The target is the head-tail adaptor protein of Sphingomonas sp. Leaf67.

Target sequence: MDPFAMAIDAQYRAPGSVAADYWAGGGTLPPVPVRIIRSRPDRIERFAGFQIDVRTETFEVRRSEVAQPVIGDLIAVGDERFEVLIEPQIDVEGLSWIMLAEPRA

Starting minibinder: SLEEIYSFLDFLQETFKLVLKAYSEMVKESDDERKVRQYRKRMIRLMDVLDYIEEMKEKIEELMQ

Predicted starting complex, target first:
Amino acid sequence: MDPFAMAIDAQYRAPGSVAADYWAGGGTLPPVPVRIIRSRPDRIERFAGFQIDVRTETFEVRRSEVAQPVIGDLIAVGDERFEVLIEPQIDVEGLSWIMLAEPRA
Amino acid sequence: SLEEIYSFLDFLQETFKLVLKAYSEMVKESDDERKVRQYRKRMIRLMDVLDYIEEMKEKIEELMQ
């Protein structure tokens, strides 16, 4: 039993996470329900993409829920829709994907 | 049982406090700015999880009266 993996899973069950639907395969596959953590991009994340829409957000999803996220994947949180803009990055522990996504109408 | 759930929450609480300390040491040892940012985010979120666990334990204590 890996205590770091347990701690990550607990974060995705806590009130700081939200339910979402995820369209993998560049948005071409059927949606699956996932748990995500959303946040503002910090200054370092926005440095490389300063021309990006100000409403762009960082999303995190467990690798166990989305194995291979790619550019063009879609995320729906309630009425909000987002598209993954750049190559998703795996986190330092290899357990969560970190994605930068911009709103879609 | 409520007692078993409470015991499990105690176990998680102790385990996650050790993970929090481990993240704190990783922050001190790393010179990779990206890794440090991720560790700090993990620490903040884990502290919120610990607060949530404490809230659940308080509710269970009320039910066990």

All structures and binding effects here are model predictions, so experiments might show something different.

## Trial 1: Three polar contacts

Binder Tyr23 touches target Phe4 and hydrogen-bonds to Glu93. Binder Arg37 forms a salt bridge with target Asp42, as does binder Arg42 with Asp91 and Glu93. What is the verdict on p.Tyr23Phe, p.Arg37Leu and p.Arg42Gln: tighter, looser or the same?

Result: Far looser, by prediction, with no reliable bound structure. Losing several polar links is the likely cause. The starting design remains the parent sequence, which changes only when a variant improves on it.

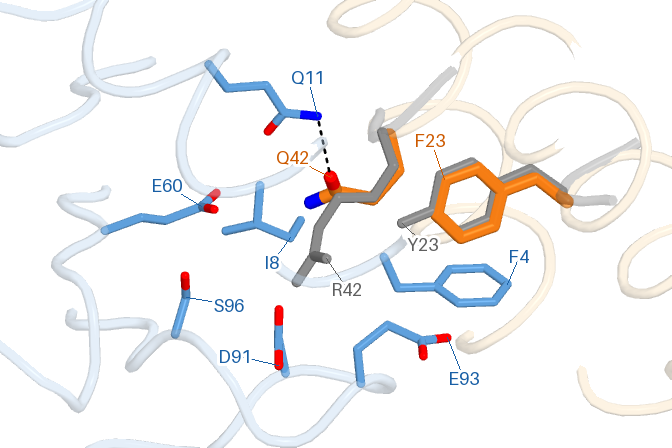
Mutations p.Arg42Gln and p.Tyr23Phe (old side chains gray, new orange) near target Phe4, Asp91 and Glu93 (blue). Throughout, dashed lines are the polar contacts of just the one model drawn; the text counts only contacts that most of the models share.

## Trial 2: Position 34

Binder Arg34 has no lasting target contact. Does p.Arg34Met bind less well than the parent sequence?

Result: No, predicted binding is about equal, and the mutation is dropped. Methionine reaches target Ile44, apparently to little benefit.

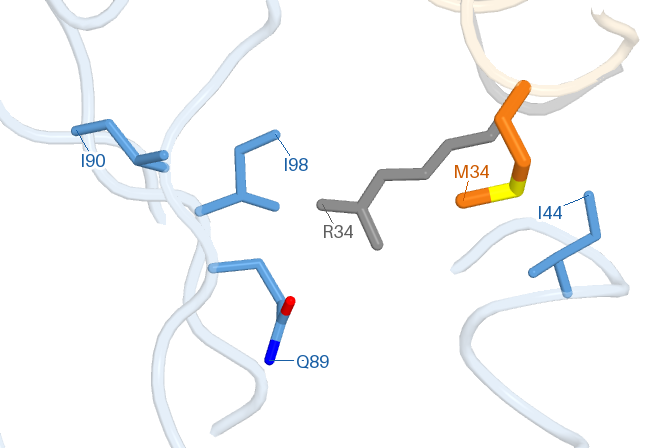
Mutation p.Arg34Met near target Ile44 and Ile90.

## Trial 3: Position 22

Binder Ala22 rests against target Phe4. What does p.Ala22Leu do to target engagement?

Result: Probably little, so alanine stays. Leucine meets the same ring, suggesting that extra bulk fits but adds little.

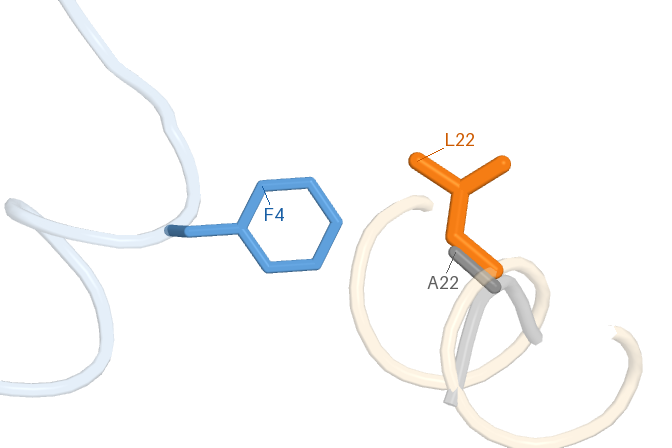
Mutation p.Ala22Leu beside target Phe4.

## Trial 4: Position 52

Binder Tyr52 leans on target Pro15. Is p.Tyr52Gly a tighter or looser binder than the parent sequence?

Result: Looser, in the model. Glycine gives up the proline contact, and its flexibility may also unsettle the second helix.

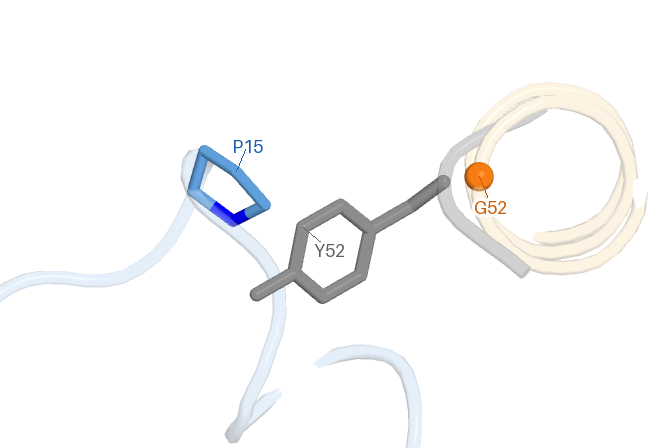
Mutation p.Tyr52Gly near target Pro15.

## Trial 5: Along the second helix

Binder Gln38 touches target Asp91 and hydrogen-bonds to the Val92 backbone. Binder Val49 meets target Ala10 and Gln11, while Arg34 lacks a partner. Do p.Arg34Leu, p.Gln38Asn and p.Val49Ile hurt binding?

Result: Yes, predicted binding suffers badly. Leu34 reaches target Ala48 and Ile49 keeps valine's partners, but Asn38 touches only target Ile98. The shorter amide's lost backbone bond may contribute.

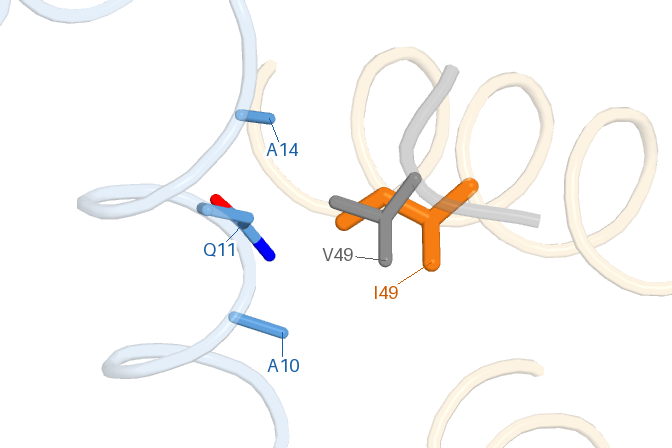
Mutation p.Val49Ile near target Ala10 and Gln11.

## Trial 6: Positions 34, 37 and 52

Binder Arg34 is unengaged, Arg37 contacts target Asp42 and Ile44, and Tyr52 covers target Pro15. Should p.Arg34Ile, p.Arg37Lys and p.Tyr52Val make binding worse?

Result: Yes, worse binding is expected. Lys37 keeps the salt bridge, but Ile34 only grazes Ile44, as Val52 does Pro15. Thinner packing may explain the loss.

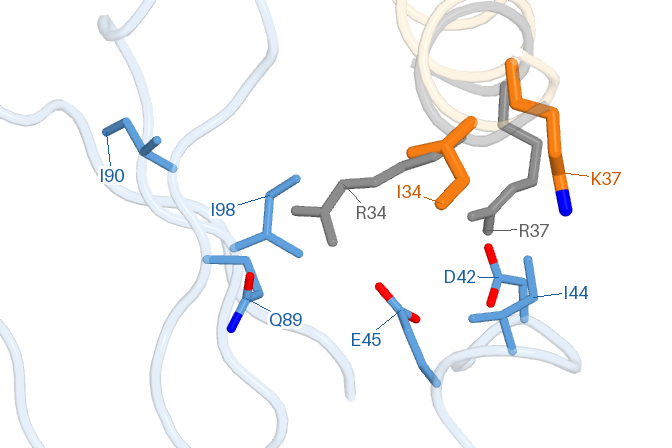
Mutations p.Arg37Lys and p.Arg34Ile near target Asp42 and Ile44.

## Trial 7: Two tyrosines and an arginine

Binder Tyr23 contacts target Phe4 and Glu93, Arg37 pairs with target Asp42, and Tyr39 lies against target Val92. Tighter, looser or the same with p.Tyr23Pro, p.Arg37His and p.Tyr39Leu?

Result: Far looser in the prediction, which yields no dependable complex. Proline may distort the first helix, and mostly neutral histidine suits a salt bridge poorly, but the effects cannot be separated.

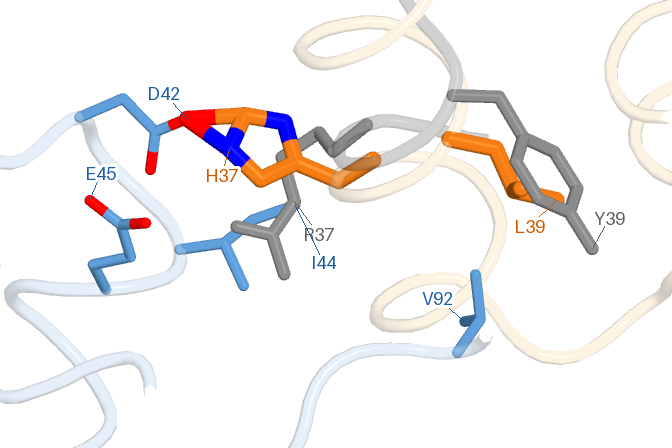
Mutations p.Arg37His and p.Tyr39Leu near target Asp42 and Val92.

## Trial 8: Across both helices

Binder Val19 and Met26 both touch target Phe4, while Arg45 lies along target Gln11 and Ile37 and pairs with Glu60. Does a variant with p.Val19Ile, p.Met26Ile and p.Arg45Ala bind less well?

Result: Yes, far less well, according to the model, which cannot place it reliably. Crowding near Phe4 and the missing charge are both plausible causes.

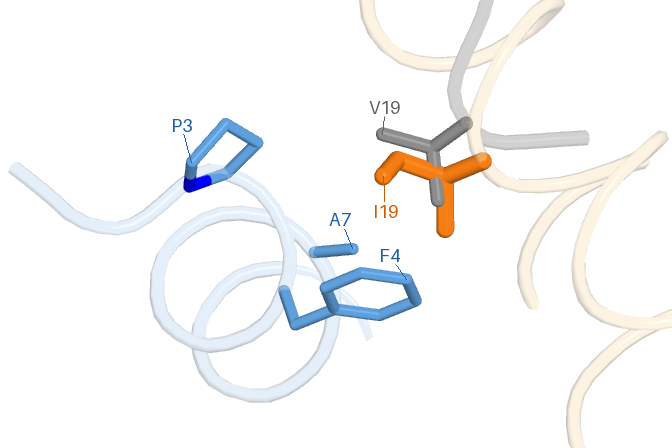
Mutation p.Val19Ile near target Pro3, Phe4 and Ala7.

## Trial 9: Position 19

Binder Val19 nestles against target Pro3 and Phe4. How does p.Val19Leu alone affect engagement?

Result: Probably far weaker engagement, with no trustworthy bound arrangement. Leucine is also hydrophobic, so its size or shape is the likely problem.

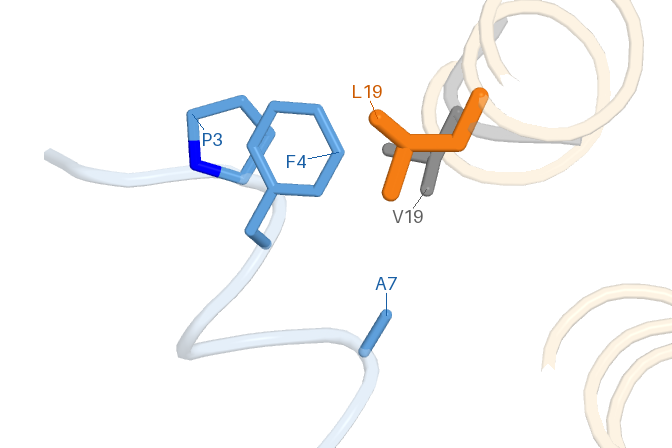
Mutation p.Val19Leu near target Pro3, Phe4 and Ala7.

## Trial 10: An acid and two rings

Binder Arg34 is unpaired, Lys41 pairs with target Glu45, and Leu46 touches target Ala7. Is binding tighter or looser with p.Arg34Glu, p.Lys41Tyr and p.Leu46Phe?

Result: Much looser, as computed. Glu34 finds no partner, Tyr41 hydrogen-bonds to target Glu60, and Phe46 spreads over target Ala7, Ile8 and Gln11. However, binder Phe16, Arg45 and Val49 lose packing, perhaps displaced by the added bulk.

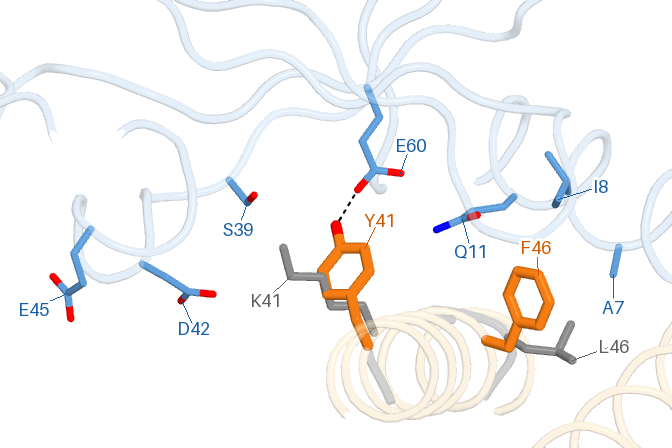
Mutations p.Leu46Phe and p.Lys41Tyr near target Ala7, Gln11 and Glu60.

## Trial 11: Shifting charges

Binder Glu33 brushes target Ile44, Lys35 rests on target Val92, and Met47 has no stable contact. Do p.Glu33Arg, p.Lys35Ile and p.Met47Arg hurt binding?

Result: No, they are predicted to help, and all three enter the parent sequence. Ile35 offers Val92 a more hydrophobic partner. Neither arginine holds a contact, though their charge may suit the acidic target. No single mutation can take the credit.

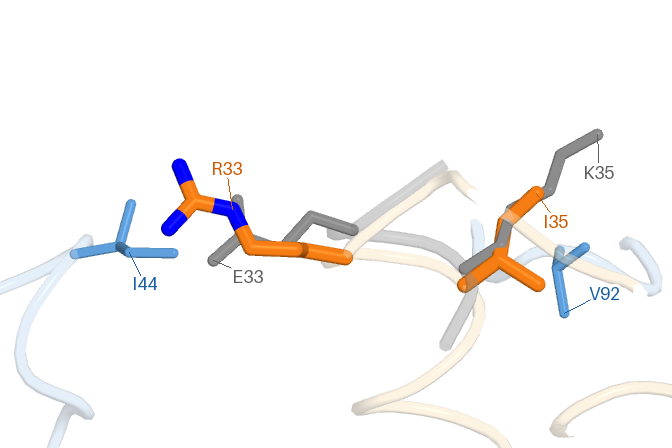
Mutations p.Lys35Ile and p.Glu33Arg near target Val92 and Ile44.

## Trial 12: Positions 5, 41 and 56

Binder Ile5 and Met56 lack target partners, and Lys41 now only skims target Ser39 and Glu60. Should p.Ile5Glu, p.Lys41Asn and p.Met56Arg worsen binding?

Result: No, better binding is expected, and all three are kept. None holds a target contact, so the reason is unclear. Elsewhere, binder Arg42 gains a salt bridge to target Glu60, while Gln38 loses its backbone bond to target Val92.

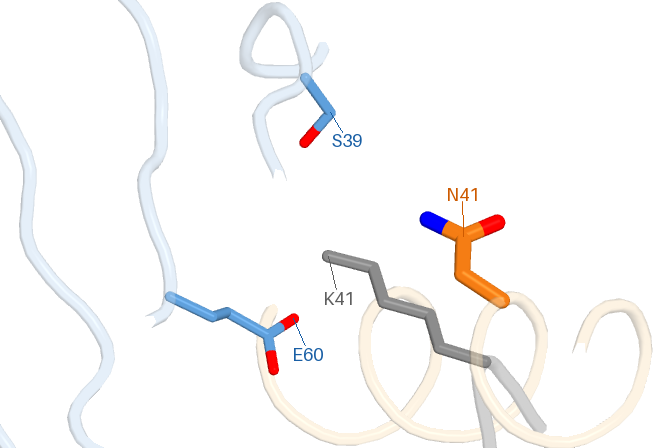
Mutation p.Lys41Asn near target Ser39 and Glu60.

## Trial 13: Glutamine at 42

Binder Arg42 touches target Ile8 and forms salt bridges with Glu60, Asp91 and Glu93. What is the verdict on p.Arg42Gln: tighter, looser or the same?

Result: Looser, by prediction. Glutamine keeps Ile8 and hydrogen-bonds to Asp91 and Glu93, but a neutral amide probably cannot replace a positive charge among these acids.

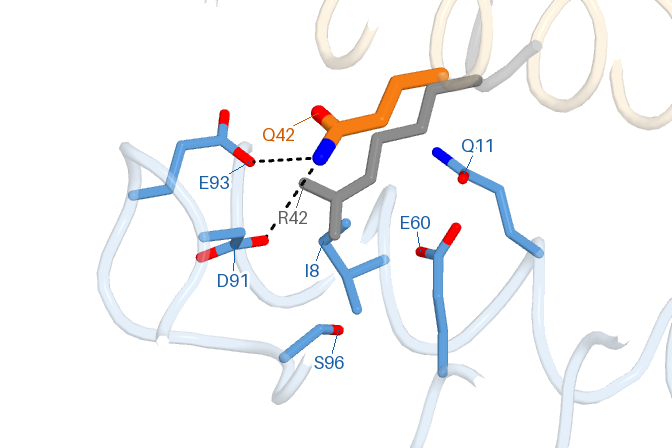
Mutation p.Arg42Gln near target Glu60, Asp91 and Glu93.

## Trial 14: Lysine at 42

The parent sequence still places Arg42 among those target acids. Does p.Arg42Lys bind less well?

Result: No, it is predicted to bind better and is carried forward. Lysine gives up Ile8 and Glu60 but still pairs with Asp91 and Glu93. Binder Ile35 and Gln38 recover their packing and backbone bond, respectively, with target Val92, so the slimmer cation may let this loop settle better.

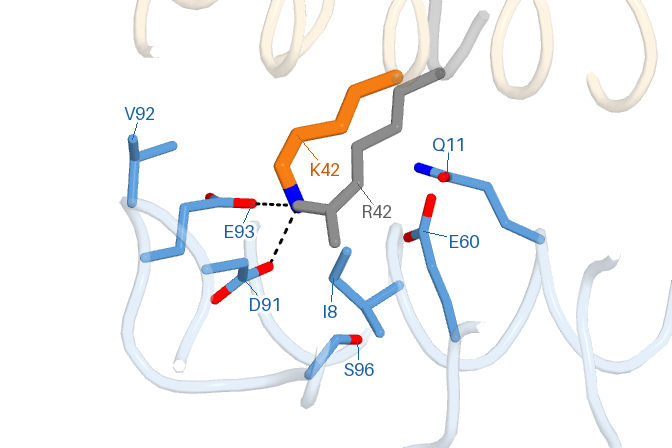
Mutation p.Arg42Lys near target Asp91, Val92 and Glu93.

## Trial 15: Positions 33, 35 and 49

Binder Arg33 now meets target Ile44, Ile35 meets target Val92, and Val49 meets target Ala10 and Gln11. What happens to engagement with p.Arg33Asn, p.Ile35Tyr and p.Val49Thr?

Result: It probably weakens greatly. Tyr35 retains Val92, but Asn33 loses Ile44 and Thr49 hardly reaches its partners. Reduced nonpolar packing may be responsible.

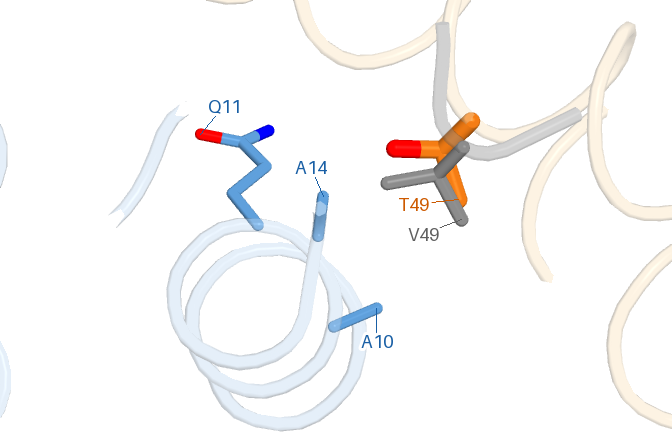
Mutation p.Val49Thr near target Ala10 and Gln11.

## Trial 16: Position 45

Binder Arg45 touches target Ile37, hydrogen-bonds to Gln11 and pairs with Glu60. Is p.Arg45Leu tighter or looser than the parent sequence?

Result: Far looser, in the model. Leucine still lies against Gln11 and Ile37 but makes neither polar bond, suggesting that arginine's charged tip matters most.

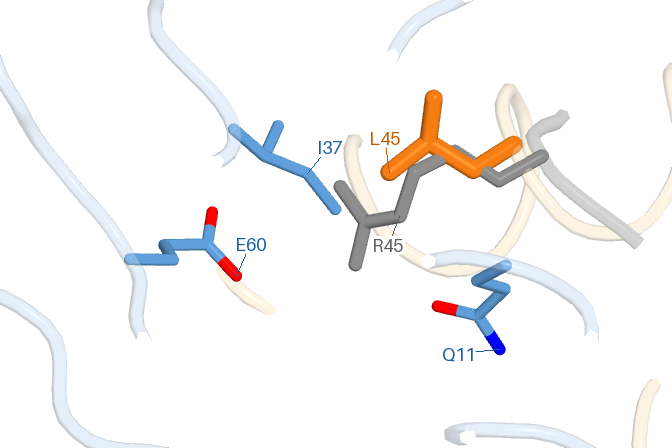
Mutation p.Arg45Leu near target Gln11, Ile37 and Glu60.

## What this target wants

The best design comes from trial 14 and is predicted to bind far better than the start. It carries p.Ile5Glu, p.Glu33Arg, p.Lys35Ile, p.Lys41Asn, p.Arg42Lys, p.Met47Arg and p.Met56Arg.

Final sequence: SLEEEYSFLDFLQETFKLVLKAYSEMVKESDDRRIVRQYRNKMIRLRDVLDYIEERKEKIEELMQ

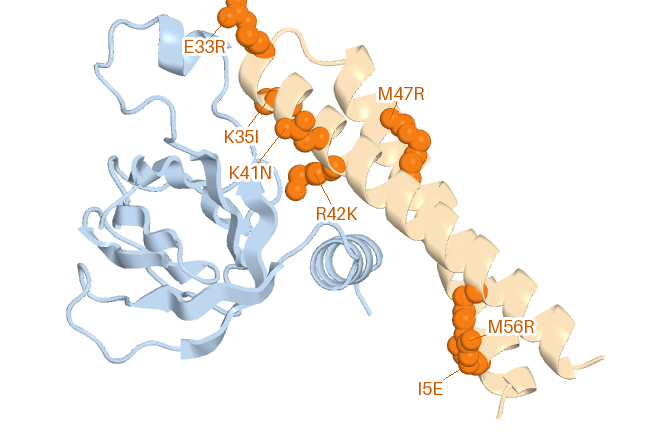
The final complex, with the target pale blue, the binder pale orange and mutated side chains as orange spheres.

The predictions favor positive charges on the binder's second helix, facing the target's acids: lysine at 42 for Asp91 and Glu93, and arginine at 45 for Glu60. Binder Arg37 beside target Asp42, and Ile35, Gln38 and Tyr39 around target Val92, also look useful, though they change only in combinations.

Against the target helix running from Pro3 to Gln11, the predictions favor closely fitted hydrophobic side chains, most clearly binder Val19, alongside Phe16, Tyr23, Leu46 and Val49. They disfavor leucine at 19, neutral replacements at 42 or 45, and glycine at 52, while leucine at 22 or methionine at 34 brings no clear gain.